The target is an FAD/FMN-containing dehydrogenase from Pseudomonadaceae.

Target sequence: MKFWTLLLLSLLPCWAMALEVGERLPPWTLLDQFDAPYSLNEDARILLVARDMGGAKLVNAALQGQPKGYLEGRKAVFLADIQRMPALIARMFALPSMRSYDYRVVLDREGRIAPNYGVADDSVLWLELDHQRVVAQHAFTDAAALKTALEQAQK

Starting minibinder sequence: SEETREMYATIRRIARDPGYSFEMLYFLAMIAIKLHVLYRASKGNPLSPEEIQALIAEGEAKMKTYEQGDPKDLKAAREYILSLVDKYEAEL

The two are predicted to dock like this:
Amino acid sequence: MKFWTLLLLSLLPCWAMALEVGERLPPWTLLDQFDAPYSLNEDARILLVARDMGGAKLVNAALQGQPKGYLEGRKAVFLADIQRMPALIARMFALPSMRSYDYRVVLDREGRIAPNYGVADDSVLWLELDHQRVVAQHAFTDAAALKTALEQAQK
Amino acid sequence: SEETREMYATIRRIARDPGYSFEMLYFLAMIAIKLHVLYRASKGNPLSPEEIQALIAEGEAKMKTYEQGDPKDLKAAREYILSLVDKYEAEL
Repeated sequence: MKFWTLLLLSLLPCWAMALEVGERLPPWTLLDQFDAPYSLNEDARILLVARDMGGAKLVNAALQGQPKGYLEGRKAVFLADIQRMPALIARMFALPSMRSYDYRVVLDREGRIAPNYGVADDSVLWLELDHQRVVAQHAFTDAAALKTALEQAQK
Repeated sequence: SEETREMYATIRRIARDPGYSFEMLYFLAMIAIKLHVLYRASKGNPLSPEEIQALIAEGEAKMKTYEQGDPKDLKAAREYILSLVDKYEAEL
């Protein structure tokens, strides 16, 4: 009992919902912070997903000081689930703020896409894609680690 | 205005919901202050630049203090936001 109890407790994080490696993502189209459409396509290599402001803050911190086009140069896309942000707050404050960013934010305003990926609170889900098929996945809770991973992805 | 009251009501609802992150609470605290600044200006009674700076600095100092807690002090952050909204809504 003691041995199995410790094993069960140590395995709890491994049971978090996540996409399976090898899964092909269905196509989707969402609007960015400028109401410009982005469609998931076969050219995308990295999909960064946040489900809350804590995850979005990690991405913002990791991109601090980087030029416009930094994500695009890595074939990376940032998807933010803002379904829990009240529409009035989003329209009046969040969208205007995001329009000042040097990077694109693709917005899931109604939670139609991002919840299917199983991103955790206060985290960034990193999906590596090959023609829309998931070839690897990682979760980041530290902006410095995310920044380093993005820097290395340019290779 | 009716939109301003609706915005404060929305801030209250979010501040009371345990499902929102600390980063959302930080954002809401700044919004509550900005709404007050805009309200005063709309009534021909604007805050001075020094007063605006003091309100922002106080809000940031409080929220950064709560953020540095281990765990982050969500209870204090919510109480602060609700106190801001109560104060500013009473001035409408």

All structures and binding outcomes here come from a predictive model, not from measurement.

The first variant carries Arg13→Val in the binder's first helix, and its computed binding is about the same as that of the start. Arg13 only grazes the target's Pro86, and valine makes no lasting contact. The pose shifts: among other changes, the binder's Thr10 moves from target Pro86 to Leu88, and its Tyr20 settles against Pro86. This brings no net benefit, so the start remains the incumbent, the best design so far and the one on which each new swap is made.

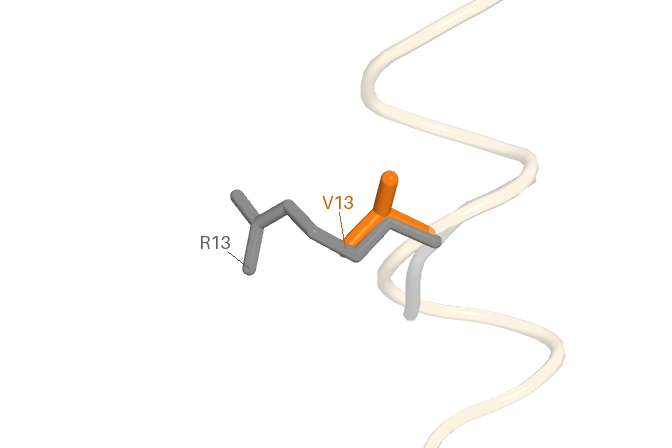
Arg13→Val, with the old binder laid onto the new pose, the old side chain gray and the new one orange; target residues, blue in close-ups, are too distant to be drawn here. Throughout, dashed lines are the polar contacts of just the one model drawn; the discussion ignores those that don't recur across predictions.

Glu23→Leu, in the second helix, gives a poorer predicted binder. The glutamate lies against the target's Met53 and Gly54 and forms a salt bridge with its Lys57. With leucine, the model cannot place the binder with confidence. Leucine offers nonpolar surface but cannot pair with a lysine, so the missing negative charge is the likely cause.

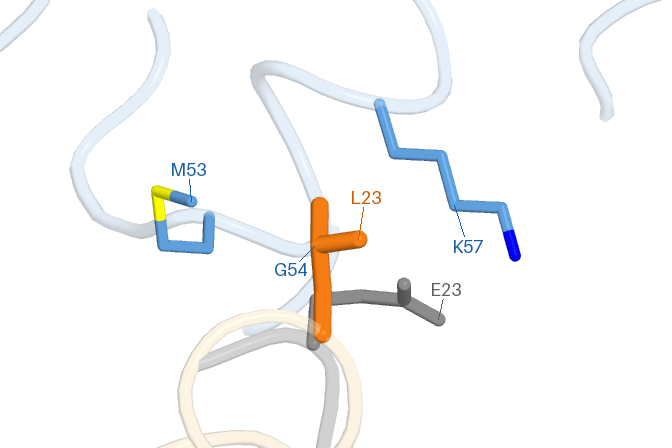
Glu23→Leu, overlaid on the earlier pose, with target Met53, Gly54 and Lys57.

With Glu67→Asp in the third helix, predicted affinity decreases. Glu67 just brushes the target's Lys57, and the variant has no reliable pose. Aspartate keeps the charge on a shorter side chain and may hold it too far from the lysine, though so faint a contact hardly explains the result.

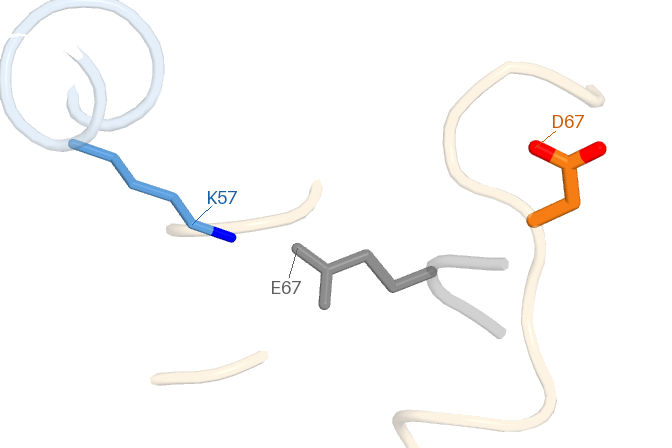
Glu67→Asp, overlaid on the earlier pose, with target Lys57.

The swap Phe27→Met, in the second helix, is predicted to bind far better. The phenylalanine ring rests on the target's Met53, Ile89, Phe93 and Ala94, and methionine keeps all but Ala94. The binder also repositions. Its Thr10 and Ile11 take over from Glu6 and Met7 against target Leu88, its Met7 leaves target Phe93, and its Tyr20 meets target Pro86. A slim, flexible side chain probably fits this hydrophobic patch in a way that a rigid ring cannot. The variant becomes the incumbent.

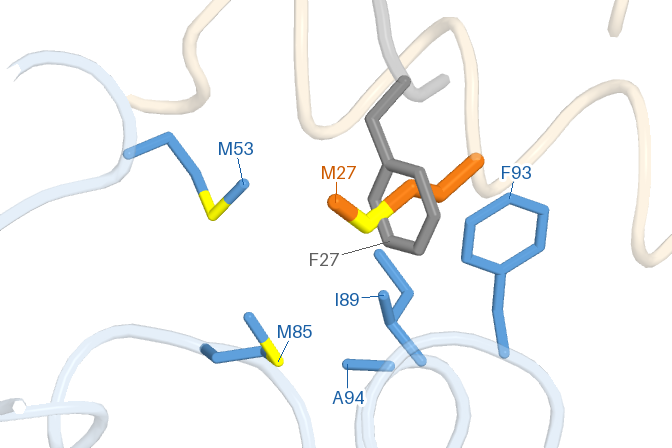
Phe27→Met among target Met53, Met85, Ile89, Phe93 and Ala94.

Ile14→Thr, in the first helix, sends computed binding down sharply. Both side chains touch the target's Pro86, so the contact partner alone does not explain the drop. Threonine is smaller and carries a hydroxyl, which presumably makes it a poorer cover for the nonpolar proline ring.

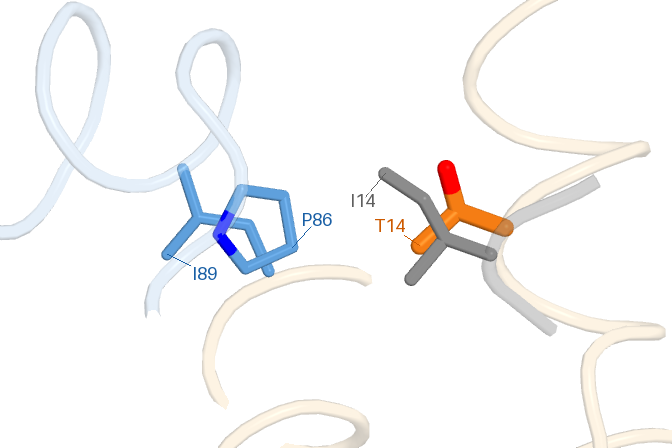
Ile14→Thr beside target Pro86 and Ile89.

His36→Tyr, in the second helix, leaves predicted affinity essentially unchanged. Neither ring makes a consistent contact with the target, which probably explains the indifference. The incumbent keeps its histidine.

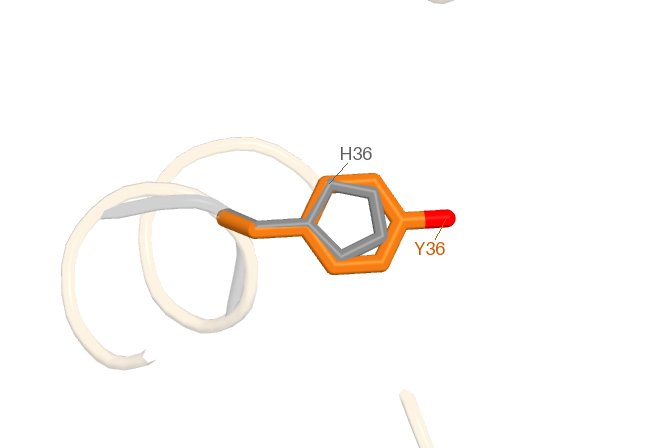
His36→Tyr, with no target residue near enough to be drawn.

A variant with Thr10→Tyr in the first helix is much less likely to bind, by the model. Thr10 sits against the target's Leu88, whereas the tyrosine variant finds no dependable placement. Where a helix runs close to its partner, there may be room for a compact side chain but not for a long aromatic one.

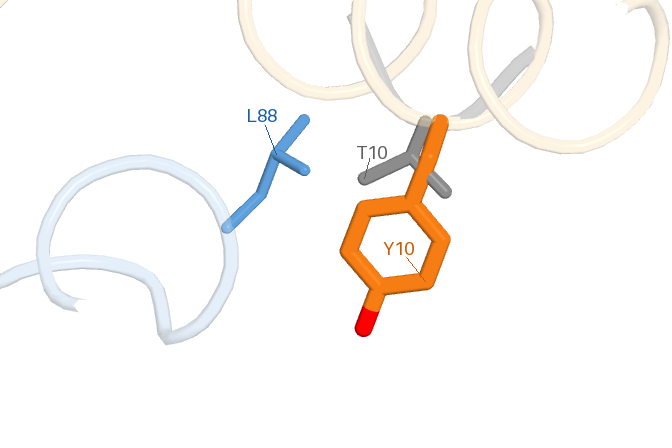
Thr10→Tyr, overlaid on the earlier pose, with target Leu88.

Ile14→Phe, also in the first helix, makes a far poorer predicted binder. Isoleucine rests on the target's Pro86, but with phenylalanine the binding mode becomes uncertain. Hydrophobicity alone is apparently not enough. Taken with the threonine variant, this suggests that the site needs both a nonpolar surface and roughly the size and shape of isoleucine.

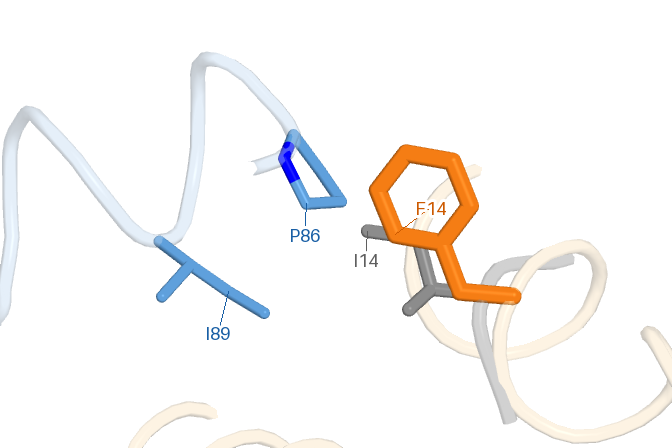
Ile14→Phe beside target Pro86 and Ile89.

With Ile31→Val in the second helix, computed binding goes up. Isoleucine touches the target's Leu88, Ile89, Met92 and Phe93, and valine, one carbon smaller, keeps the first three. Nearby, binder Met24 gains a contact with target Pro86, and binder Met27 gains one with target Met85. Trimming one side chain may let its neighbours settle closer. Val31 joins Met27 in the incumbent.

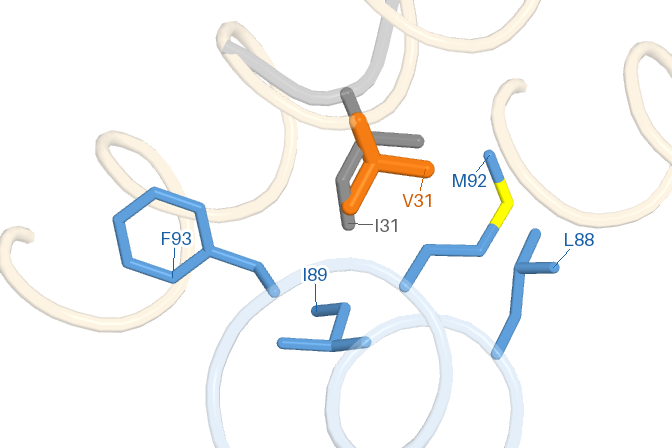
Ile31→Val with target Leu88, Ile89, Met92 and Phe93.

Leu38→Thr, farther along the second helix, is predicted to bind about as well as the incumbent. The leucine only skims the target's Met92, and threonine has no stable contact. This fringe interaction seems to contribute little, and the swap is not kept.

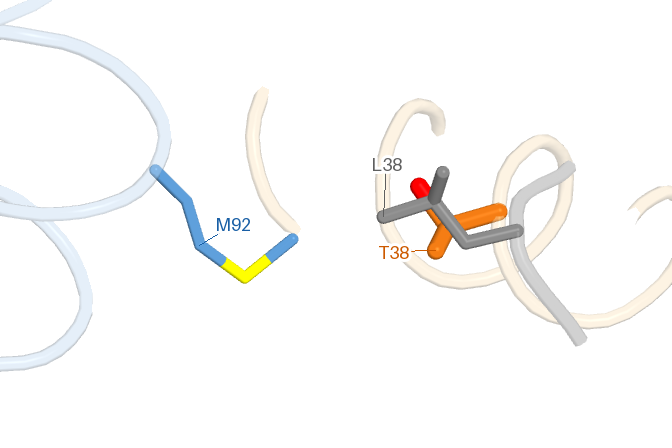
Leu38→Thr near target Met92.

When the second helix carries Met27→Glu, predicted affinity decreases steeply. Met27 nestles among the target's Met53, Met85, Ile89 and Phe93, and the glutamate variant yields no trustworthy pose. The two side chains are similar in length, which points to chemistry as the cause. Burying a carboxylate strips away its water, and these nonpolar residues offer nothing in exchange.

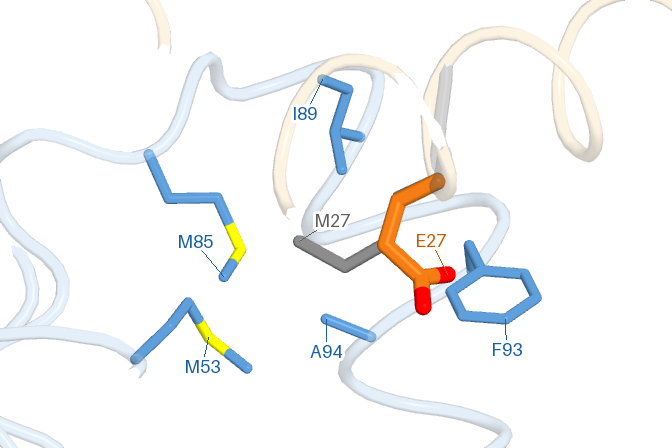
Met27→Glu, overlaid on the earlier pose, with target Met53, Met85, Ile89, Phe93 and Ala94.

The variant with Lys34→His in the second helix is predicted to bind worse. Lys34 lies along the target's Met92 and donates a hydrogen bond to its backbone. Histidine loses that bond and scarcely reaches the residue. Lysine's long, flexible chain seems to serve twice, supplying packing surface and carrying a donor out to the backbone.

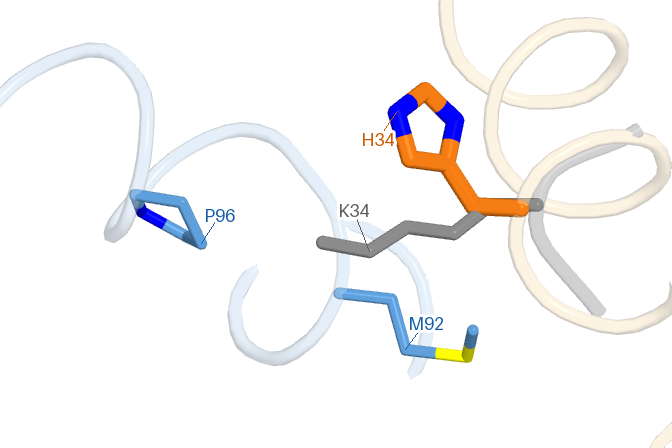
Lys34→His with target Met92 and Pro96.

Computed binding holds steady with Met7→Lys in the first helix. In the incumbent, Met7 makes only glancing contact with the target's Leu88 and Arg91. Lysine leans more fully on Leu88 but brings its positive charge near Arg91. The two effects may cancel, or the position may simply matter little. Met7 stays.

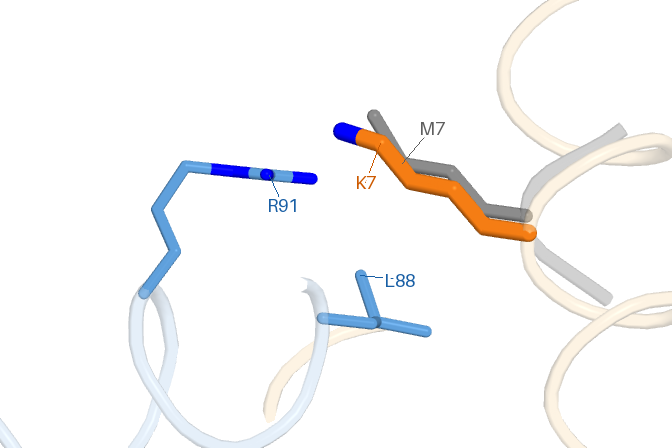
Met7→Lys with target Leu88 and Arg91.

Met24→Asp, in the second helix, produces a much poorer predicted binder. The methionine spans the target's Met85, Pro86 and Ile89, where a loop runs into a helix. With aspartate, the model settles on no clear arrangement. A short, charged side chain probably can neither fill this space nor tolerate its nonpolar lining.

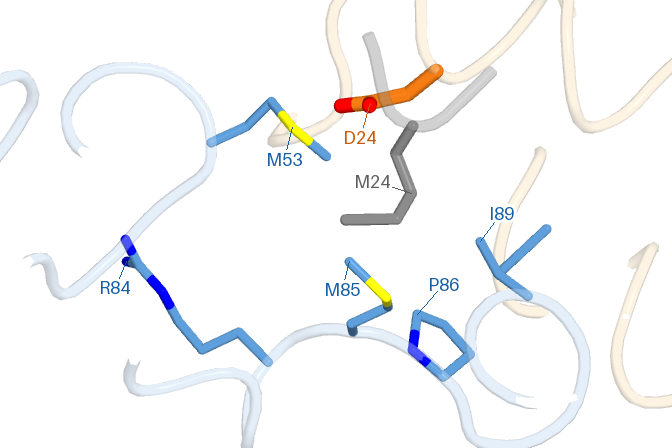
Met24→Asp with target Met53, Arg84, Met85, Pro86 and Ile89.

Met7→Tyr, back in the first helix, is about as likely to bind as the incumbent, by the model. Tyrosine replaces methionine's faint contacts with packing against target Leu88 and a hydrogen bond to target Arg91. An added hydrogen bond need not help, perhaps because water competes for it at the edge of an interface. As with lysine, the position looks tolerant, and the incumbent stands.

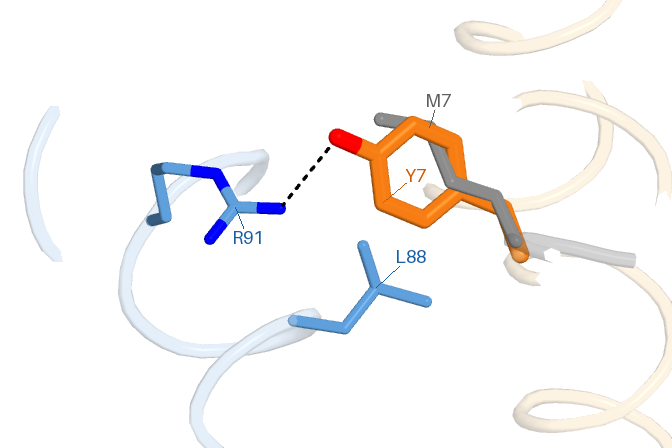
Met7→Tyr with target Leu88 and Arg91.

With Glu23→Asp in the second helix, predicted affinity increases. Aspartate keeps both the contact with target Met53 and the salt bridge to target Lys57, so the contacts do not reveal why. One possibility is that the shorter side chain gives up less freedom in forming the same bridge. Together with the leucine variant, this suggests that the position needs a negative charge, best held on a short side chain. Asp23 is carried forward.

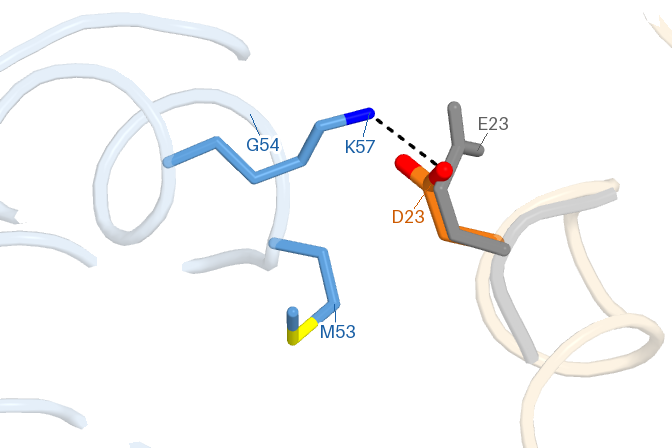
Glu23→Asp with target Met53, Gly54 and Lys57.

Met30→Ser, in the second helix, brings computed binding down. Both residues touch the target's Phe93, but small, polar serine has much less surface to lay against an aromatic ring. The contact probably survives in a thinner form, and Met30 is retained.

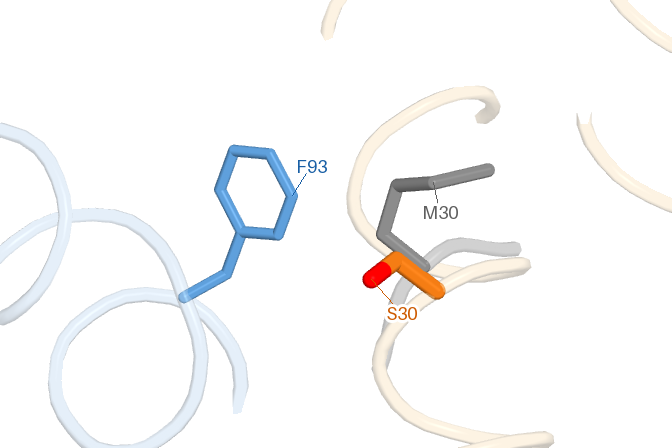
Met30→Ser beside target Phe93.

Met27→Phe, which restores the starting residue in the second helix, is predicted to bind far worse. The ring keeps the target's Met53, Met85, Ile89 and Phe93 and even adds Ala94, but the pose shifts. Binder Thr10 and Ile11 come off target Leu88, and binder Tyr20 comes off target Pro86. In exchange, Thr10 meets Pro86, and binder Met7 reaches target Ile89 and Phe93. This largely reverses the movement seen with Phe27→Met, suggesting that the way residue 27 seats the whole binder matters more than how many neighbours it touches.

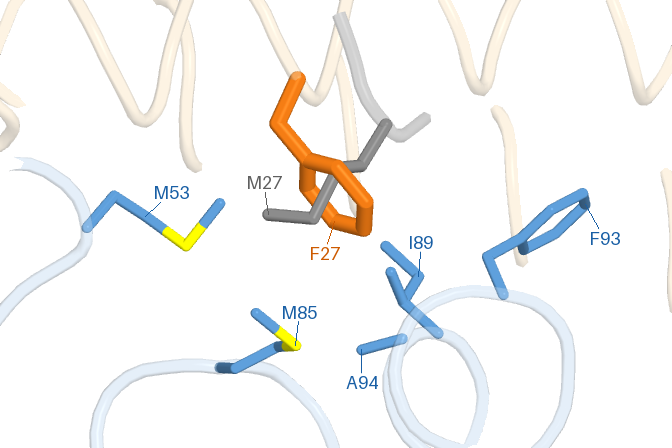
Met27→Phe among target Met53, Met85, Ile89, Phe93 and Ala94.

The best design overall combines Phe27→Met, Ile31→Val and Glu23→Asp. It is a far better predicted binder than the start, and its interface is modelled with confidence.

Final sequence: SEETREMYATIRRIARDPGYSFDMLYMLAMVAIKLHVLYRASKGNPLSPEEIQALIAEGEAKMKTYEQGDPKDLKAAREYILSLVDKYEAEL

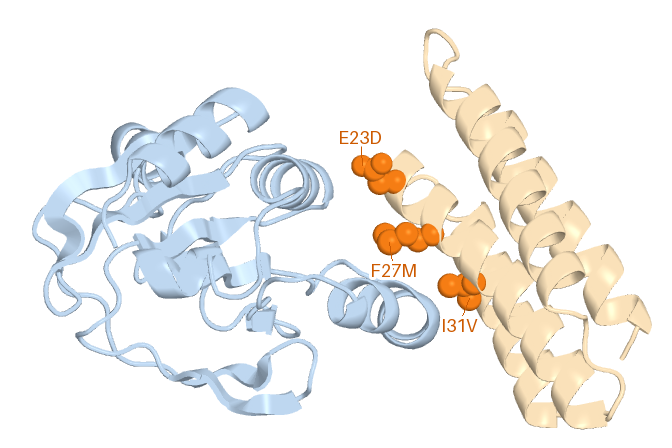
The whole final complex, with the target pale blue, the binder pale orange and the side chains that differ from the start as orange spheres.

Against this target, the predictions favor a closely fitted nonpolar face over Met53 and the stretch from Met85 to Phe93. The binder's second helix supplies most of it. Flexible Met27 sits among target Met53, Met85, Ile89 and Phe93, while Met24 covers target Met85, Pro86 and Ile89. Binder Met30 lies on target Phe93, and compact Val31 fits against target Leu88, Ile89 and Met92. The first helix adds a small Thr10 against target Leu88 and a medium-sized, aliphatic Ile14 against target Pro86. Two polar anchors flank this face: a short acid at binder position 23 for target Lys57, and a long hydrogen-bond donor, Lys34, for the backbone of target Met92. Glutamate is also preferred to aspartate at binder position 67, for less clear reasons.

On the binder, the predictions argue against acids at 24 or 27, aromatic rings at 10, 14 or 27, small polar residues at 14 or 30, and the loss of either polar anchor. The swaps tried at 7, 13, 36 and 38 make little difference, even when they add contacts. What the model rewards is the fit of side chains in the central hydrophobic patch and the salt bridge beside it.